An antibody Fv against a putative Fis-like DNA-binding protein

The starting design is an antibody Fv that sits across a loop and its flanking helices on a putative bacterial Fis-like DNA-binding protein. All structures and effects described here are computed predictions, not measurements.

Target sequence: MKRSNELSDCVKRSLERYFKDMDGEKPTSIYEMVLKNIEKPMIETVLGKAAGNLSLASQMLGVTRNTLRKKMQQLRIKG

Starting design: VH: QVQLQQSDAELVKPGASVKISCKASGYNFTNFNLHWAKQKPEQGLEWIGYIYVFRDETKYNEKFKGKATLTADKSSSTAYMQLNSLTSEDSAVYFCKRLGYSHWGQGTTLTVSS VL: DIQMTQSPASLSVSVGETVTITCRASENIKSELAWYQQKQGKSPQLLVYAANKLKDGVPSRFSGSGSGTQYSLKINSLQSEDFGSYYCQHSKNYPLTFGGGTRLEIK

Numbering is sequential along each chain. Binder residues are marked VH or VL, and unmarked residues are the target's.

VH N31 and VH F32 lie against Y18, D21, M22 and M33 in the helices, while VH Y52, VH F54 and VH R55 gather around S29. In the loop, E25 meets VH N33, VH H35 and VH L99, and D23 meets VH Y101, VL Y49 and VL K55. Salt bridges join VL E32 to K26 and VL D56 to K20. Each design is built on the best so far, called the template.

Design 1. VH L99→P and VH Y101→L replace CDR-H3 side chains that rest on E25 and D23, respectively. In a word, the predicted effect is neutral, and the template stays. The proline lies against M22, the leucine has no lasting contact, and the VH G100 backbone gains hydrogen bonds to D21 and D23. These may offset the lost packing.

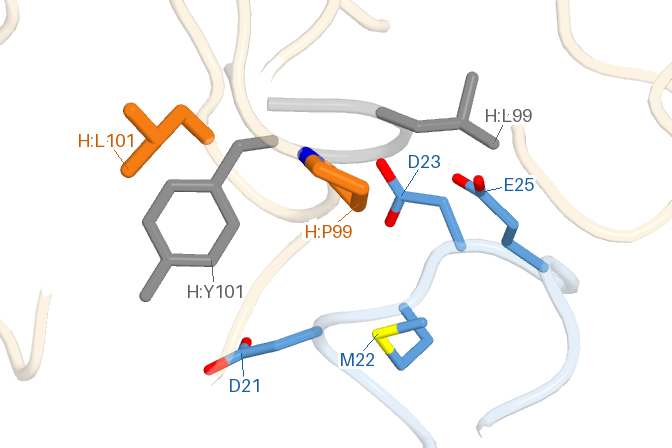
VH L99→P and VH Y101→L near D21, M22, D23 and E25, with the old binder laid onto the new pose, old side chains gray, new ones orange and target residues blue. These views use one predicted model apiece and draw its polar contacts as dashes; the text follows the consensus of the predictions, so the two can differ.

Design 2. VH Y52→D removes a ring that hydrogen-bonds to S29, and VH F54→L removes one lying across S29, E32 and M33. This variant is predicted to be affinity-enhancing and becomes the template. The aspartate only grazes T28 and S29, while the leucine settles on E32, M33 and K36. Elsewhere, VH N31 bonds to N37, VH N33 bonds to T28 and VH K97 pairs with E25, while hydrogen bonds from VH H35 to E25 and VH R55 to S29 disappear. Smaller side chains may let the Fv reseat, though neither substitution can be credited alone.

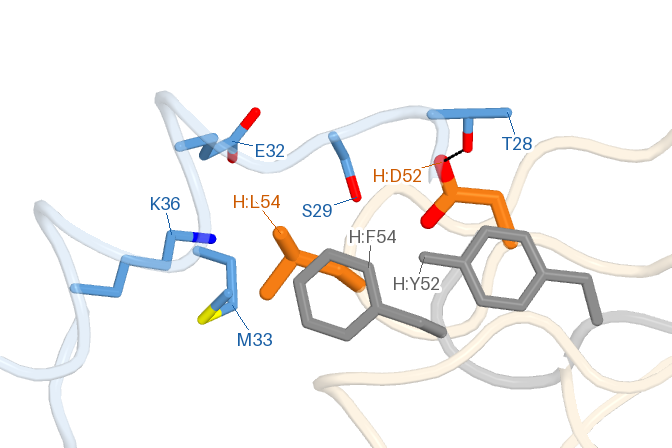
VH Y52→D and VH F54→L beside T28, S29, E32, M33 and K36.

Design 3. VH D52→L changes the aspartate near T28 and S29, and VH S102→Y replaces a serine hydrogen-bonded to D23. Compared with the template, the pair is predicted to reduce affinity sharply and is dropped. No reliable pose emerges, so new contacts cannot be read. A tyrosine may simply be too large for the serine's place beside D23.

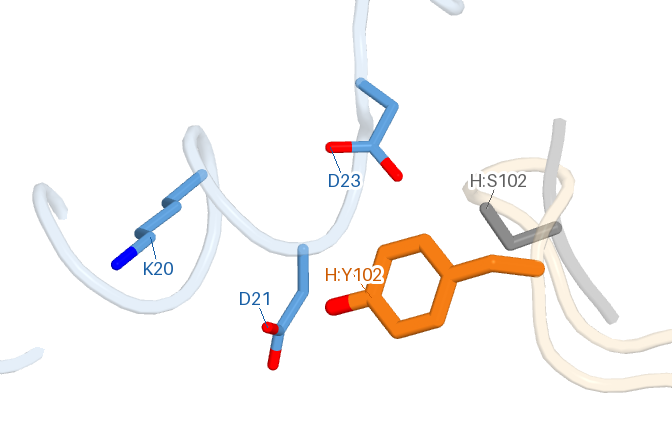
VH S102→Y with K20, D21 and D23.

Design 4. VH Y101→L, VH S102→T and VL K55→R alter partners of D23: a ring that also touches E25, a hydrogen-bonding hydroxyl and a salt-bridging lysine. The prediction, in short, is far worse, and none is kept. The Fv cannot be placed with confidence. Since VH Y101→L is tolerated in design 1, suspicion leans toward the other, seemingly conservative substitutions, although the background differs.

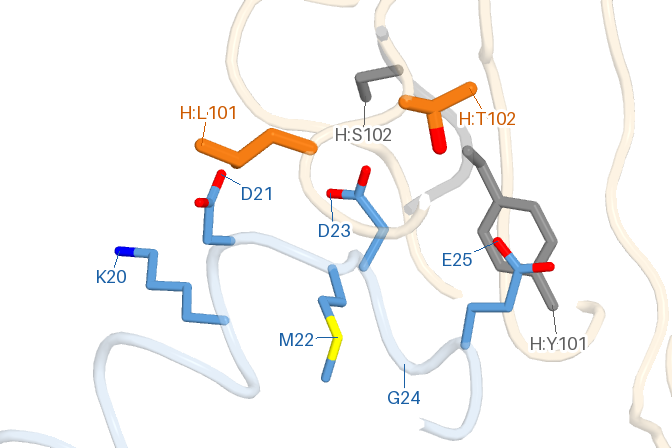
VH Y101→L and VH S102→T along K20 to E25, with the variant laid onto the earlier design's pose.

Design 5. VH D52→L again replaces the aspartate skirting T28 and S29, now with VL Y49→K at a framework ring resting on D23. The variant is modelled as affinity-lowering and is set aside. The leucine touches S29 and the lysine forms a salt bridge with D23, but VH N33 loses its bond to T28, VH S102 its bond to D23, and VH L99 its contact with P27. The new charge pair apparently does not repay those losses.

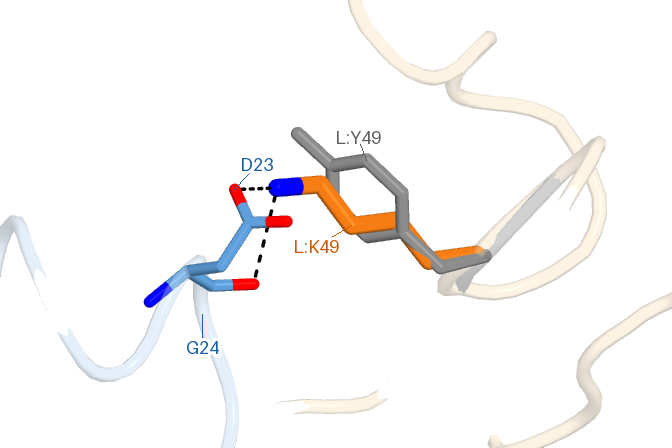
VL Y49→K beside D23 and G24, with the old binder laid onto the new pose.

Design 6. VH N31→R replaces an asparagine that touches M33, bonds to N37 and reaches Y18 through its backbone; VL Y94→L replaces a ring that just brushes K26 and T28. Predicted affinity falls relative to the template, which stands. The arginine keeps Y18 and M33 but loses N37, and the leucine makes no steady contact. The short amide probably suits N37 better.

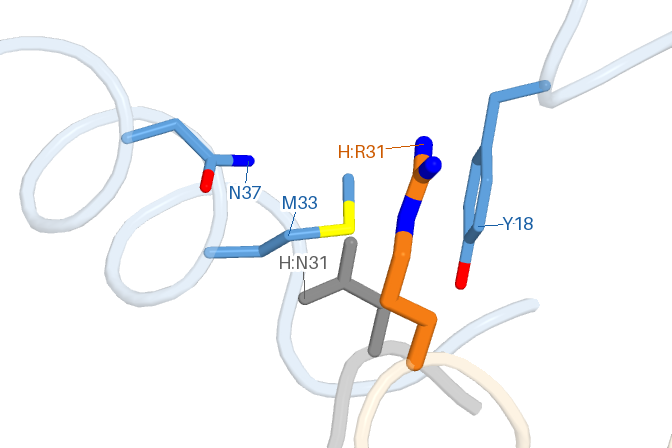
VH N31→R among Y18, M33 and N37.

Design 7. VH F32→L changes the ring lying on Y18 and M22, and VH G100→D changes a glycine whose backbone bonds to E25. Summed up, predicted binding is much worse, and both are discarded. With no trustworthy pose, the cause is uncertain. Leucine may cover the helix less well, and aspartate would bring negative charge to an already acidic loop.

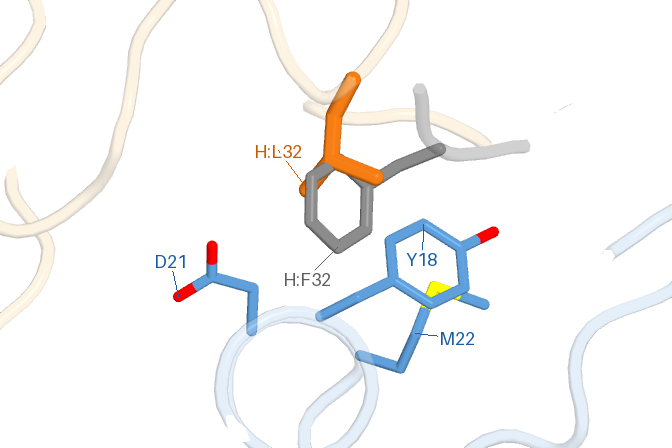
VH F32→L with Y18, D21 and M22.

Design 8. VH N31→S shortens the residue contacting Y18, M33 and N37, while VL D56→A removes a side chain with no steady contact in this template. The variant is computed to be affinity-lowering and is not carried forward. Serine retains only the backbone bond to Y18, and the VH Y101 backbone gains a bond to E25. As in design 6, the loss of N37 suggests that asparagine has a useful reach here.

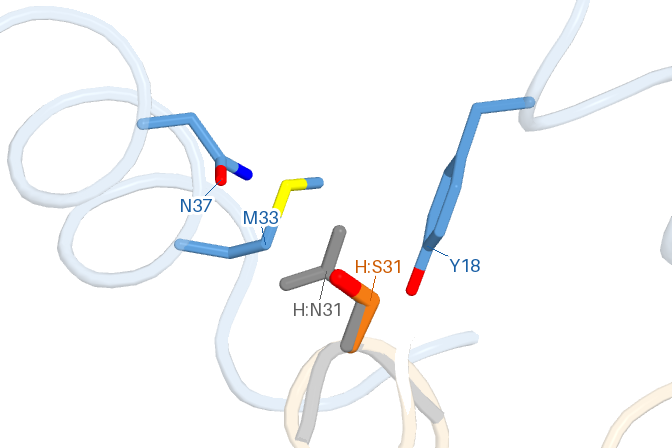
VH N31→S beside Y18, M33 and N37.

Design 9. VH L54→I, VH Y101→F and VH S102→D change the leucine on E32, M33 and K36, the ring on D23 and E25, and the serine bonded to D23. Against the template, the set is expected to weaken binding and is dropped. Isoleucine keeps the same partners, phenylalanine shifts to D21, and aspartate scarcely reaches D23. The salt bridges from VH R55 to E32 and VH R98 to D21 also go. Repulsion between the new aspartate and D23 is a plausible contributor.

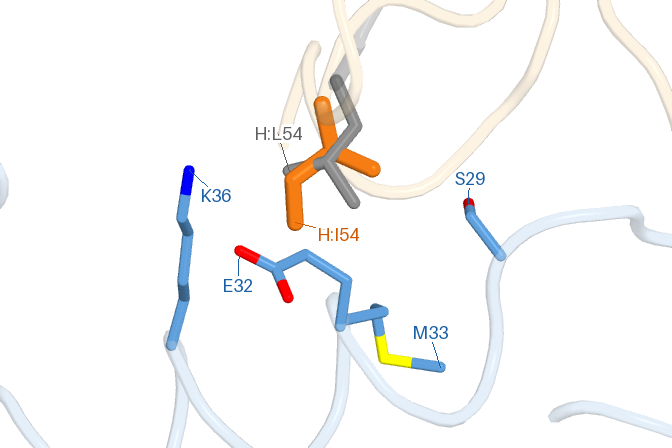
VH L54→I with S29, E32, M33 and K36.

Design 10. VH F32→L replaces the ring on Y18 and M22, and VL Y49→W enlarges the ring on D23. The short verdict on predicted binding is far worse, so the template holds. No dependable pose is found. The substitution shared with design 7 points to a need for an aromatic at VH 32, though the tryptophan could also crowd the loop.

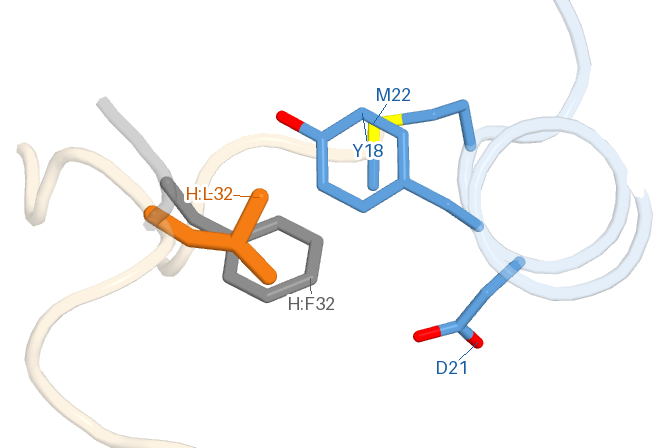
VH F32→L near Y18, D21 and M22.

Design 11. VH F32→Y adds a hydroxyl to the ring on Y18 and M22, and VH Y101→K replaces the ring on D23 and E25. This variant is predicted to be affinity-enhancing and becomes the template. The tyrosine keeps its packing and hydrogen-bonds to D21, which VH H103 releases. The lysine still lies on D23 and E25 and adds hydrogen bonds with D23 involving each residue's backbone. Both plausibly suit this acidic stretch, and their effects cannot be separated.

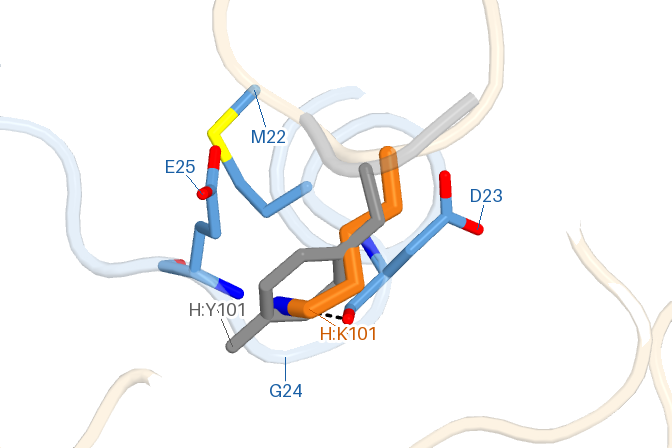
VH Y101→K along M22, D23, G24 and E25.

Design 12. VH K101→G removes the side chain on D23 and E25, while VH L34→I and VL K30→Y change residues without steady target contact. Compared with the template, the set is predicted to enhance affinity, and all are carried forward. Glycine keeps the backbone bond to D23, the other new residues stay clear of the target, and VH L99 moves from E25 to K26. The backbone may be what matters at VH 101, but the contacts do not clearly explain the gain.

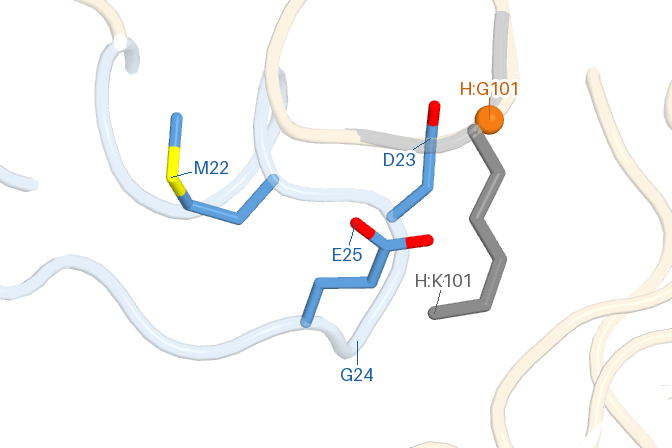
VH K101→G along M22, D23, G24 and E25.

Design 13. VH R55→P replaces an arginine that touches S29 and pairs with E32, and VH L99→F enlarges the leucine on M22, K26 and P27. In brief, the prediction is much worse, and neither is kept. Proline only skims S29, while phenylalanine retains the leucine's partners and adds E25. The E32 salt bridge is gone, as is that between VH R98 and D21, and their loss probably outweighs the extra packing.

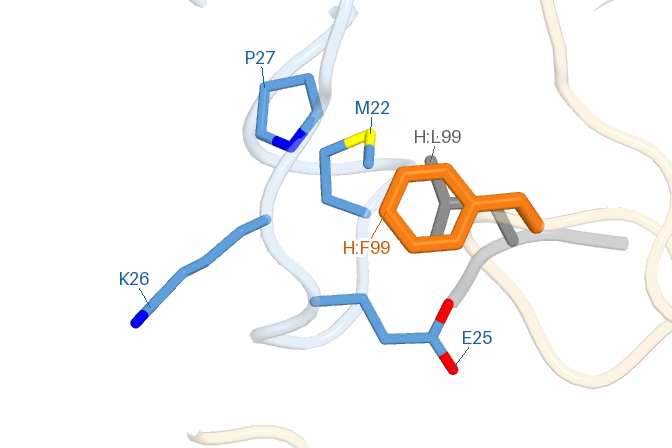
VH L99→F among M22, E25, K26 and P27.

Design 14. VH Y32→L replaces the tyrosine that covers Y18 and M22 and bonds to D21, and VH N33→S shortens the asparagine bonded to T28. The variant is modelled as strongly affinity-lowering and is discarded. Leucine still touches Y18 and M22 but leaves D21, which also loses its salt bridge to VH R98, and serine has no lasting contact. Every design with leucine at VH 32 fares far worse, which implicates it, although it is never tested alone.

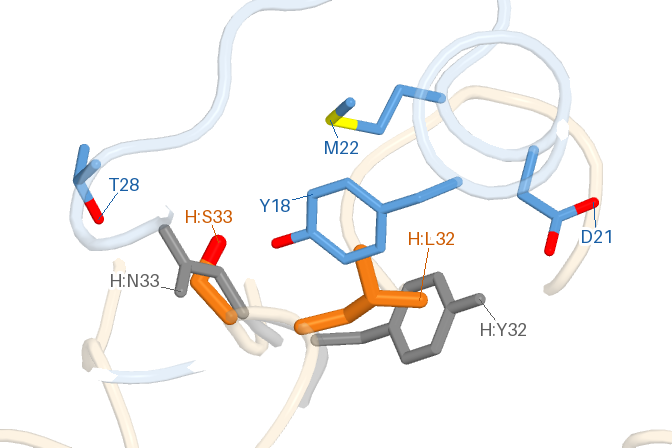
VH Y32→L and VH N33→S with Y18, D21, M22 and T28.

Design 15. VH N33→L, VH R55→Y and VH G101→Y replace the hydrogen-bond partner of T28, the salt-bridge partner of E32 and the glycine whose backbone bonds to D23. Relative to the template, they are predicted to reduce affinity greatly, so it remains unchanged. Leucine hardly meets T28, VH Y55 hydrogen-bonds to E32, and VH Y101 spreads over D23, G24 and E25. Bonds from VH D52 to T28 and from the VH S102 backbone to D23 are lost. Trading polar contacts for bulk likely suits this surface poorly.

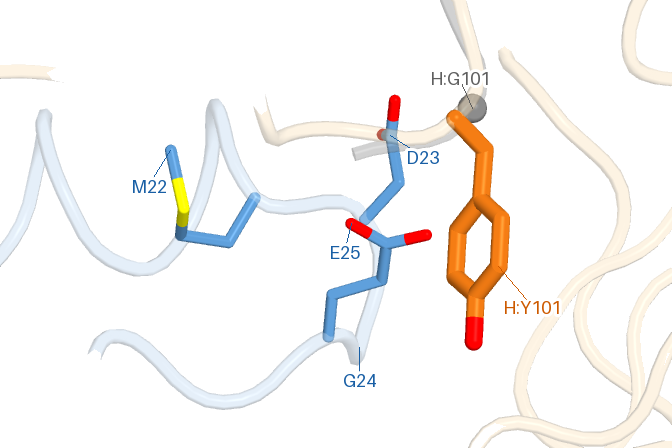
VH G101→Y along M22, D23, G24 and E25.

The best overall is design 12, carrying VH F32→Y, VH L34→I, VH Y52→D, VH F54→L, VH Y101→G and VL K30→Y. It is predicted to bind far better than the start, with moderate confidence in its interface.

Final design: VH: QVQLQQSDAELVKPGASVKISCKASGYNFTNYNIHWAKQKPEQGLEWIGYIDVLRDETKYNEKFKGKATLTADKSSSTAYMQLNSLTSEDSAVYFCKRLGGSHWGQGTTLTVSS VL: DIQMTQSPASLSVSVGETVTITCRASENIYSELAWYQQKQGKSPQLLVYAANKLKDGVPSRFSGSGSGTQYSLKINSLQSEDFGSYYCQHSKNYPLTFGGGTRLEIK

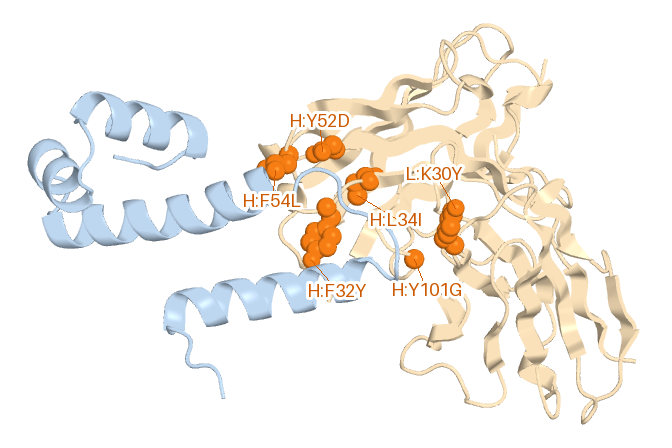
The final complex, with the target pale blue, the binder pale orange and side chains that differ from the start as orange spheres.

The predictions favor a binder that surrounds the target's acidic residues with hydrogen-bond donors and well-placed positive charges: VH R98 at D21, VL K55 at D23, VH K97 at E25 and VH R55 at E32. Acidic VL E32 and VL D56 answer K26 and K20. Against the loop, the preferred CDR-H3 is compact, with VH L99 supplying packing and VH G100, VH G101 and VH S102 offering backbone bonds and a small hydroxyl.

On the helices, the predictions favor an aromatic at VH 32 over Y18 and M22, where tyrosine also bonds to D21, along with asparagine at VH 31 for N37 and leucine at VH 54 against M33. Short polar residues at VH 33 and VH 52 serve T28. They disfavor leucine at VH 32, added acids in CDR-H3, replacing VH S102, and giving up polar contacts for bulk. Because every design combines substitutions, each single-position preference remains an inference.